The target, quinolinate synthase A (NadA) from Deinococcus, poses a mixed chemical problem: its helices and loops place hydrophobic side chains among charged groups and exposed backbone. A nanobody must cover the greasy parts without depriving the polar ones of partners. All structures and changes in binding here come from computation, not measurement.

Target sequence: MAQTTQRPSRFIPGEVRAVQGDQTQTVPCVRLADLPGAALHRMLDHAGWALTHERSGLAIRALLPTERVGRRLMRRLAGHNFDREQAEIIRDEQLTADVLGHASQLTGEQLYAHNPDGTWTLTF

Starting nanobody: EVQLLESGGGEVQPGGSLRLSCAASGFTFSDYAMSWYRQAPGKQREWVSTIAPSGRTFYAESVKGRFTISRDNAKNTLYLQMSSLRAEDTAVYYCAKTGKLFYRKVEDHPDYWGQGTLVTVKP

A model of the two together, with the target as the first chain:
Amino acid sequence: MAQTTQRPSRFIPGEVRAVQGDQTQTVPCVRLADLPGAALHRMLDHAGWALTHERSGLAIRALLPTERVGRRLMRRLAGHNFDREQAEIIRDEQLTADVLGHASQLTGEQLYAHNPDGTWTLTF
Amino acid sequence: EVQLLESGGGEVQPGGSLRLSCAASGFTFSDYAMSWYRQAPGKQREWVSTIAPSGRTFYAESVKGRFTISRDNAKNTLYLQMSSLRAEDTAVYYCAKTGKLFYRKVEDHPDYWGQGTLVTVKP
């Protein structure tokens, strides 16, 4: 086993172009070396954090309630390659499963409140 | 229109078992991750389990080893096999359709929930 498998990658500060709603902005972010093509940053026009696909600027997952949750999601996804076109990423079934499953696990209870009419709405 | 119809809830003794089902329609079931959530009286909704389109499964720590999520894509049906049930598992259980990757706007991120099925584990 390679020695580097026991030392976690460091988060690397940087900037990323983000597209959200009608806005496009370059914003501060963090990256992980073993998660190429994705960057974590504050959302542009909503509270919370987004993990963004660098090539497109579109959120892979948004509405992450804190930076800590976002960083934990990045750790769980480490080893995947987001430096590809969206269509190639969507066809990568293992990556897609990991994103959706880990994001649901990390964010489930924090995102939604149950309304009296039986529906669910975002808490933030 | 997305519809999610849960069934299989009921009363059970501690240590007992139940199997929940969720019939899905109005979307391509096999393309989406599906989840179970629960809400006990007076508490916030709690994530229970997710199964990806590929079949890979994820569980909340409180249910690992006791609950098994599965899906039958041919029948558009999601399942939750619950065993070793405890009083703290008493809740309304909700089936949920989880959104896809890549979206531009917050309003493109809706998960859909069913109406729920009540599981009561007697004290």

Numbering runs sequentially along each chain, without an antibody scheme. Mutated residues are the binder's, and the residues they touch are the target's. Each variant is built on the best design so far, and its mutations are dropped unless described as kept.

## Variant 1

Ala33 in CDR1 rests on Leu100, and Tyr59 in CDR2 grazes Gln105. Is aspartate in place of Ala33, with histidine in place of Tyr59, favourable?

Prediction: No, unfavourable. No reliable pose emerges, though a charge beside Leu100 is plausibly costly.

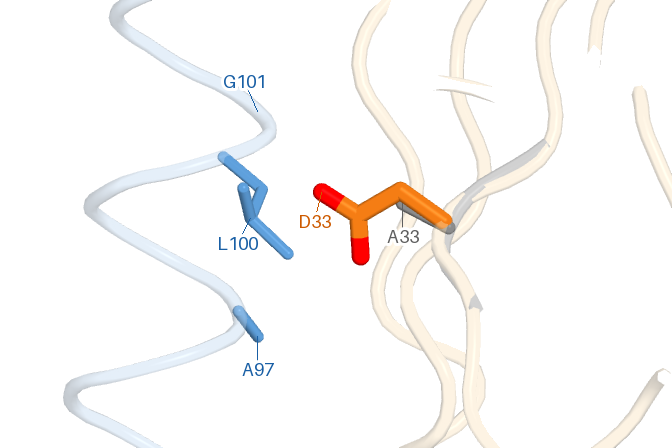
Aspartate (orange) in place of Ala33 (gray), overlaid on the earlier pose, near target Ala97 and Leu100 (blue). Here and below, any dashes link polar atoms that lie close in one sampled model; a bond that most other predictions lack is treated as absent in the text.

## Variant 2

In CDR3, Arg104 touches Val19, Gly21 and Leu58, while His109 touches Arg61 and Leu63. Are serine in place of Arg104 and glutamate in place of His109 beneficial?

Prediction: No, roughly inconsequential. Both positions lose their packing, but Ser104 retains a backbone hydrogen bond to Gly21, which may matter more.

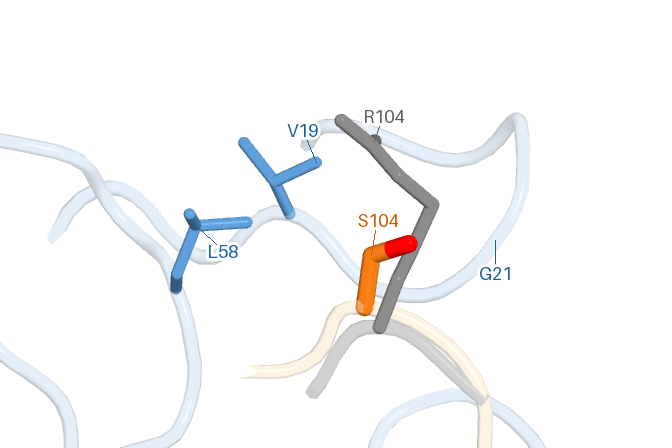
Serine in place of Arg104, near target Val19, Gly21 and Leu58.

## Variant 3

Ala33 meets only Leu100, and Thr98 in CDR3 brushes Ser104. What is the net effect of tyrosine in place of Ala33 and histidine in place of Thr98?

Prediction: A large gain, and both are kept. Tyr33 spans Thr96, Ala97 and Leu100, and His98 also reaches Leu100. Together they probably cover this helix more fully.

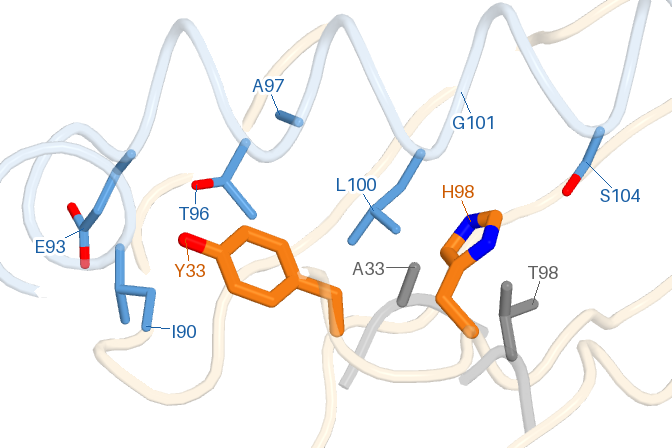
Tyrosine and histidine in place of Ala33 and Thr98, near target Thr96 and Leu100.

## Variant 4

Asp108 has no steady partner, and binder Tyr112 lies against Trp120. How would the binder fare with phenylalanine in place of Asp108 and arginine in place of Tyr112?

Prediction: Likely far worse. Phe108 reaches His46, Leu63 and Leu122, but Arg112 disengages. The new packing apparently cannot offset losses here and elsewhere.

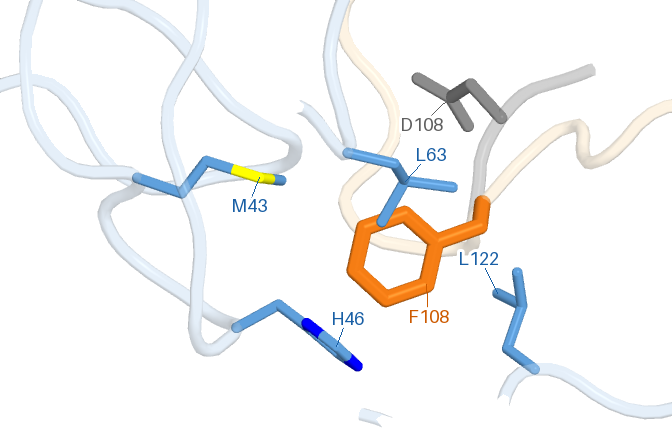
Phenylalanine in place of Asp108, with the old binder overlaid on the new pose, near target His46 and Leu63.

## Variant 5

Phe58 covers Glu93, Gln94 and Ala97; Phe102 sits in a pocket of His53, Leu58, Gln86, Ile89 and Ile90. Is tyrosine in place of each an improvement?

Prediction: No, a long step backward. The pose shifts, Tyr58 retains only Ala97, and Tyr102 loses Ile89 and a backbone bond to Ala59. Either hydroxyl could be responsible in this setting.

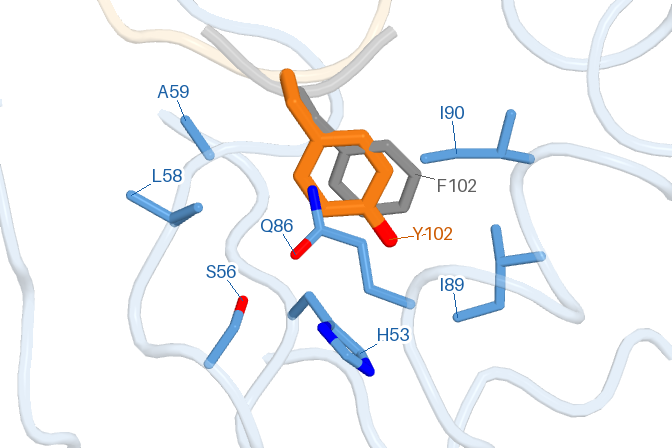
Tyrosine in place of Phe102, near target His53 and Ile90.

## Variant 6

Tyr33 covers Thr96, Ala97 and Leu100, and binder Tyr112 meets Trp120. Is arginine in place of Tyr33, with isoleucine in place of Tyr112, favourable?

Prediction: No, strongly unfavourable. There is no dependable pose, so lost aromatic packing is only a possible cause.

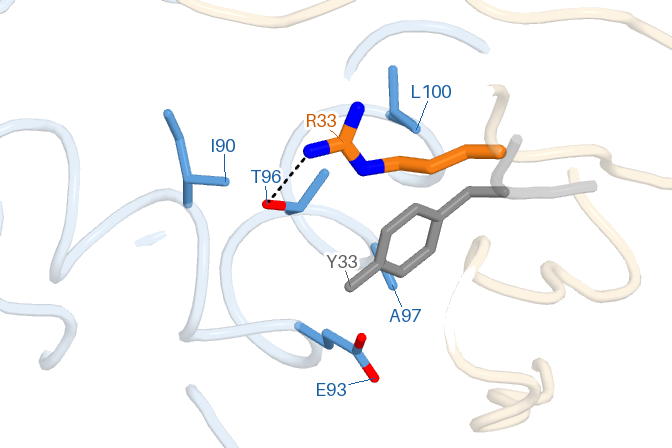
Arginine in place of Tyr33, near target Thr96 and Leu100.

## Variant 7

Arg56 leans on Glu93, and Phe102 occupies its pocket. Can threonine in place of Arg56 and histidine in place of Phe102 be considered beneficial?

Prediction: No, they are very detrimental. Thr56 hydrogen-bonds to Glu93, but His102 only skims the pocket and the pose moves. Histidine may be too polar there.

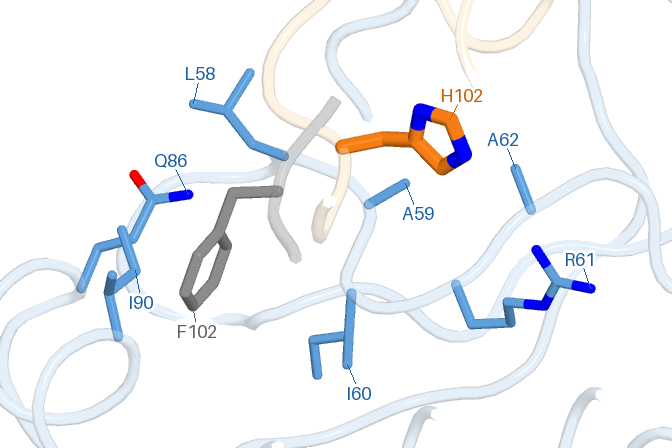
Histidine in place of Phe102, near target Leu58 and Ile60.

## Variant 8

His98 touches Leu100, and Pro110 touches target Tyr112. What is the net effect of asparagine in place of His98 and arginine in place of Pro110?

Prediction: A gain, and both are kept. Their partners are unchanged, but binder Leu101 and Phe102 now reach Ile60, suggesting that CDR3 settles differently.

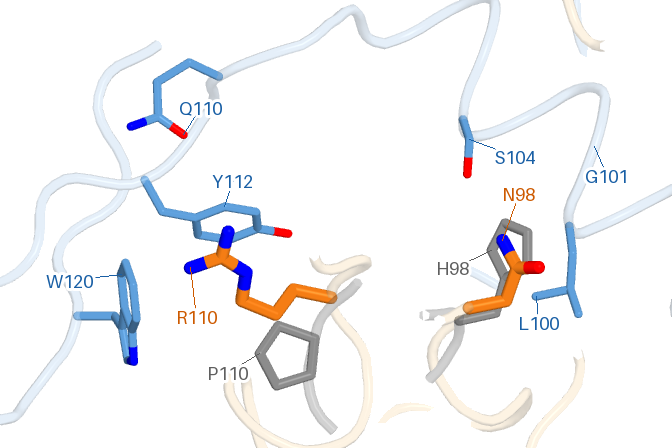
Asparagine and arginine in place of His98 and Pro110, near target Leu100 and Tyr112.

## Variant 9

Phe58 covers Glu93, Gln94 and Ala97; Leu101 nestles among Ile60, Thr96, Val99 and Leu100. How would serine in place of Phe58 and tryptophan in place of Leu101 fare?

Prediction: Likely far worse. Ser58 trades packing for a hydrogen bond to Gln94. Trp101 reaches Phe82, Ile89 and Leu95 but leaves Leu100. The missing ring or the added bulk may be to blame.

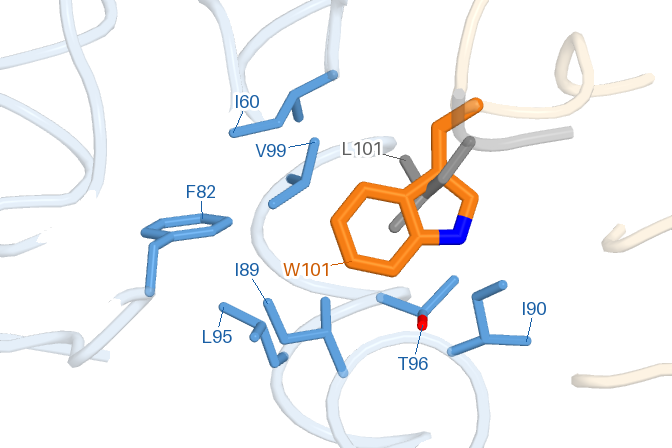
Tryptophan in place of Leu101, near target Phe82 and Leu95.

## Variant 10

Tyr33 touches Thr96 and Leu100; His109 touches Arg61 and hydrogen-bonds to the Ala62 backbone. Are leucine in place of Tyr33 and tyrosine in place of His109 an improvement?

Prediction: No, a major setback. Leu33 holds the same partners, while Tyr109 meets Ala59 and Ala62 without that bond. The pose shifts, perhaps reflecting a poorer fit.

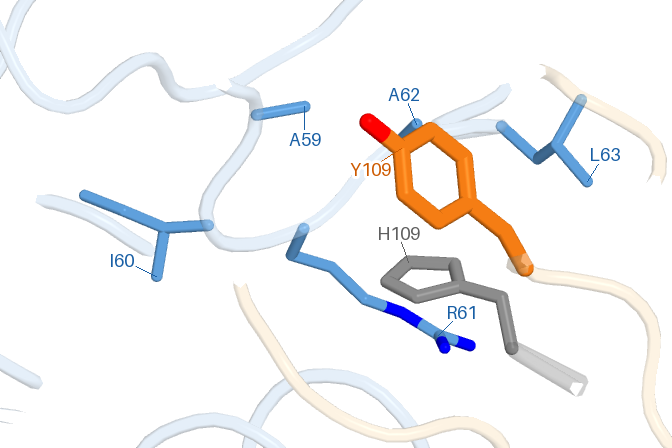
Tyrosine in place of His109, near target Ala59 and Ala62.

## Variant 11

Tyr103 touches Met43 and Ala62 and pairs with the Ala59 backbone; Arg110 meets target Tyr112. Are phenylalanine in place of Tyr103 and lysine in place of Arg110 favourable?

Prediction: No, highly unfavourable. Phe103 merely grazes Ala59, Lys110 moves to Leu63, and binder Phe102 trades its backbone bond with Ile60 for one with Ala59. Weakened backbone pairing may explain the loss.

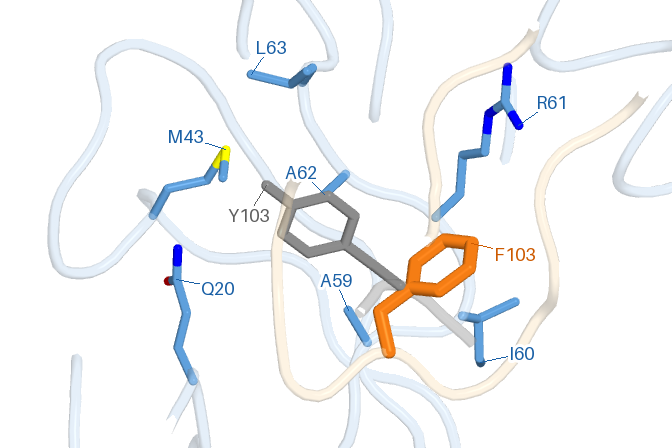
Phenylalanine in place of Tyr103, near target Met43 and Ala59.

## Variant 12

Phe102 fills its pocket and bonds to the Ile60 backbone; Tyr103 touches Met43, Ala59 and Ala62. Are tyrosine in place of Phe102 and serine in place of Tyr103 beneficial?

Prediction: Yes, and both are kept. Tyr102 lies against Ile60, Ile89 and Ile90, making backbone bonds to both Ala59 and Ile60, while Ser103 still pairs with Ala59. Tyr102 also appears in variant 5, so its value probably depends on the surrounding residues.

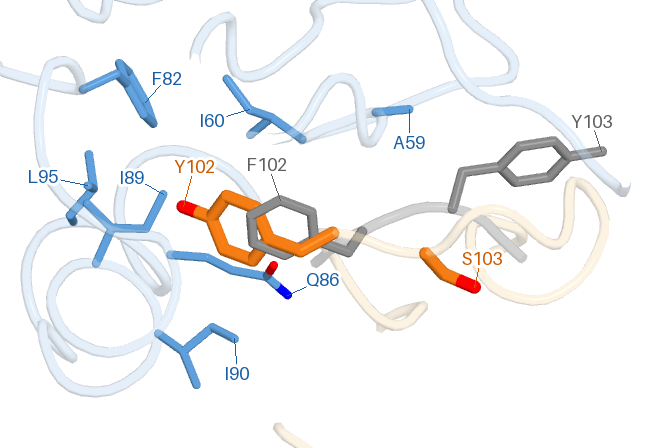
Tyrosine and serine in place of Phe102 and Tyr103, near target Ala59 and Ile60.

## Variant 13

Leu101 touches Ile60, Arg61, Thr96, Val99 and Leu100; Val106 touches Gln20, Met43, His46 and Leu63. What is the net effect of isoleucine in place of Leu101 and leucine in place of Val106?

Prediction: A large loss. Leu106 has the same partners, but Ile101 retains only Thr96 and Leu100. Branching nearer the backbone may fit poorly.

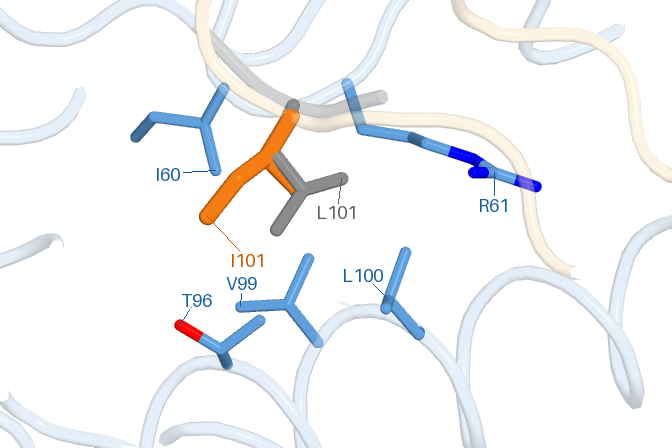
Isoleucine in place of Leu101, near target Thr96 and Leu100.

## Variant 14

Tyr33 covers Thr96 and Leu100; Tyr102 meets Ile60, Ile89 and Ile90. How would the binder fare with leucine in place of each?

Prediction: Likely far worse. Both leucines preserve those contacts, although the backbone bond to Ile60 disappears. Hydrophobicity alone seems insufficient at one or both positions.

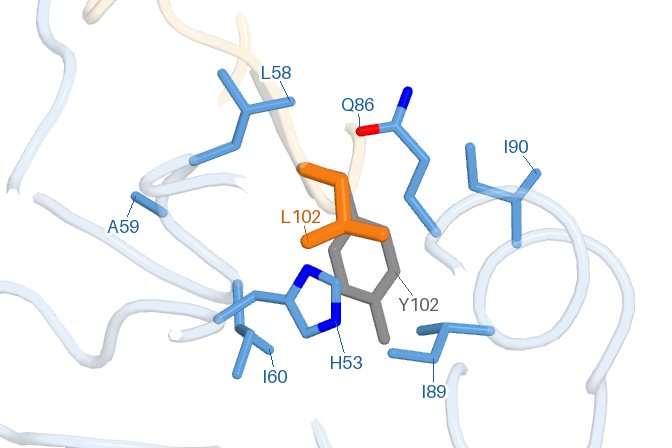
Leucine in place of Tyr102, near target Ile60 and Ile89.

## Variant 15

Tyr102 pairs with Ala59 and Ile60, and Arg104 touches Val19 and Gly21. Are valine in place of Tyr102 and threonine in place of Arg104 an improvement?

Prediction: No, a long step backward. Thr104 still bonds to Gly21, but Val102 loses Ile60 and Ile89, probably being too short to span the pocket.

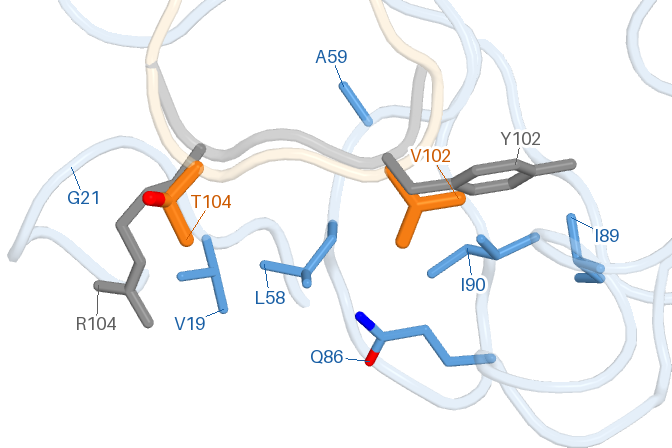
Valine and threonine in place of Tyr102 and Arg104, near target Gly21 and Ile90.

## Variant 16

Tyr33 covers Thr96 and Leu100; Val106 sits among Gln20, Met43, His46 and Leu63. Are histidine in place of Tyr33 and asparagine in place of Val106 favourable?

Prediction: No, unfavourable. His33 holds both partners, while Asn106 hydrogen-bonds to Gln20 but leaves His46 and Leu63. Added polarity may suit these patches less well.

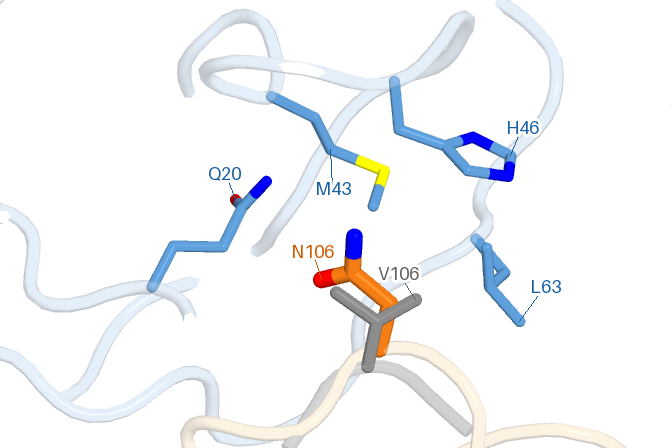
Asparagine in place of Val106, near target Gln20 and Met43.

## Variant 17

Gly99 scarcely reaches Leu100, and Tyr102 rests on Ile60, Ile89 and Ile90. Are tyrosine in place of Gly99 and tryptophan in place of Tyr102 beneficial?

Prediction: No, they are very detrimental. Tyr99 meets Arg61 and Leu100, and Trp102 occupies the pocket. However, binder Leu101 loses Arg61 and Val99, and binder Ser103 unpairs from Ala59, suggesting crowding.

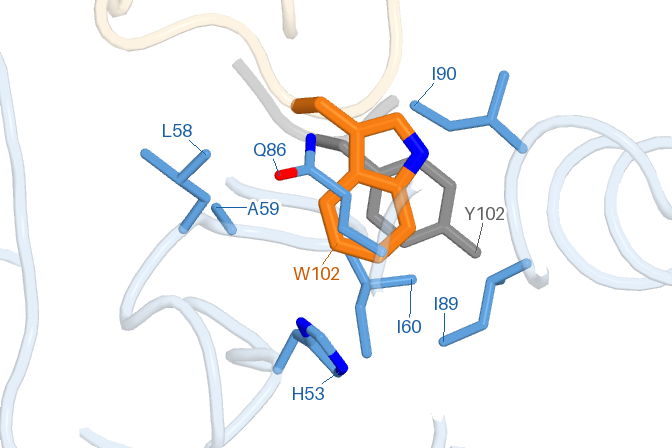
Tryptophan in place of Tyr102, near target His53 and Ile89.

## Variant 18

Tyr33 touches Thr96 and Leu100, and Tyr102 touches the pocket isoleucines. What is the net effect of histidine in place of Tyr33 and phenylalanine in place of Tyr102?

Prediction: A loss. Phe102 retains both backbone bonds, but His33 gives up Thr96, so thinner coverage of the helix may contribute.

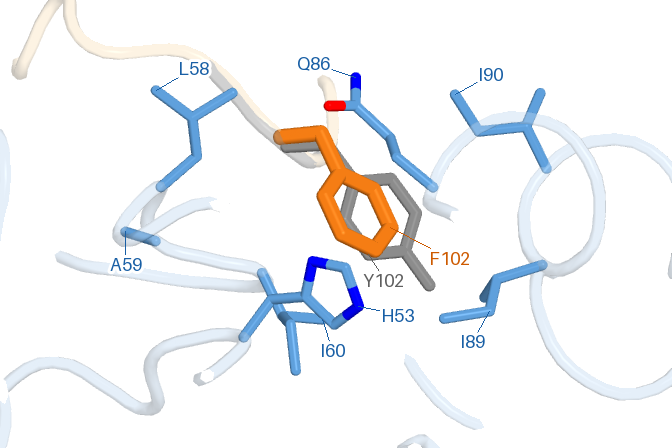
Phenylalanine in place of Tyr102, near target Ala59 and Ile60.

## What the target wants

The best design overall is variant 12, predicted to bind far better than the start. It carries Tyr33, Asn98, Tyr102, Ser103 and Arg110.

Final sequence: EVQLLESGGGEVQPGGSLRLSCAASGFTFSDYYMSWYRQAPGKQREWVSTIAPSGRTFYAESVKGRFTISRDNAKNTLYLQMSSLRAEDTAVYYCAKNGKLYSRKVEDHRDYWGQGTLVTVKP

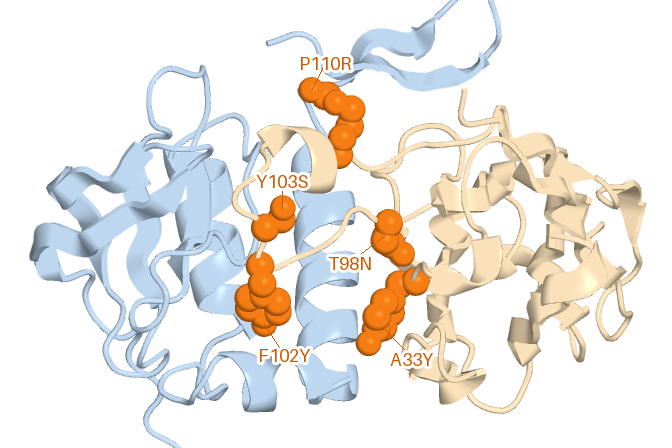
The final complex, with the target pale blue, the binder pale orange and side chains changed from the start as orange spheres.

Because the mutations come in pairs, preferences at single positions are inferences. Along the target helix from Glu93 to Leu100, the predictions favour a binder with broad rings, Tyr33 and Phe58, and with leucine at 101.

In CDR3 they favour tyrosine or phenylalanine at 102 against the pocket isoleucines, backbone pairing of 102 and 103 with target Ala59 and Ile60, and a compact hydrophobic residue at 106. Position 103 can be small alongside Tyr102, and Asn98 with Arg110 appears to help seat the loop.

The predictions argue against charge or leucine at 33, reshaping Leu101, and histidine, tryptophan or aliphatic residues at 102. Extra contacts bring no predicted benefit in the variants that disturb this core packing and backbone pairing.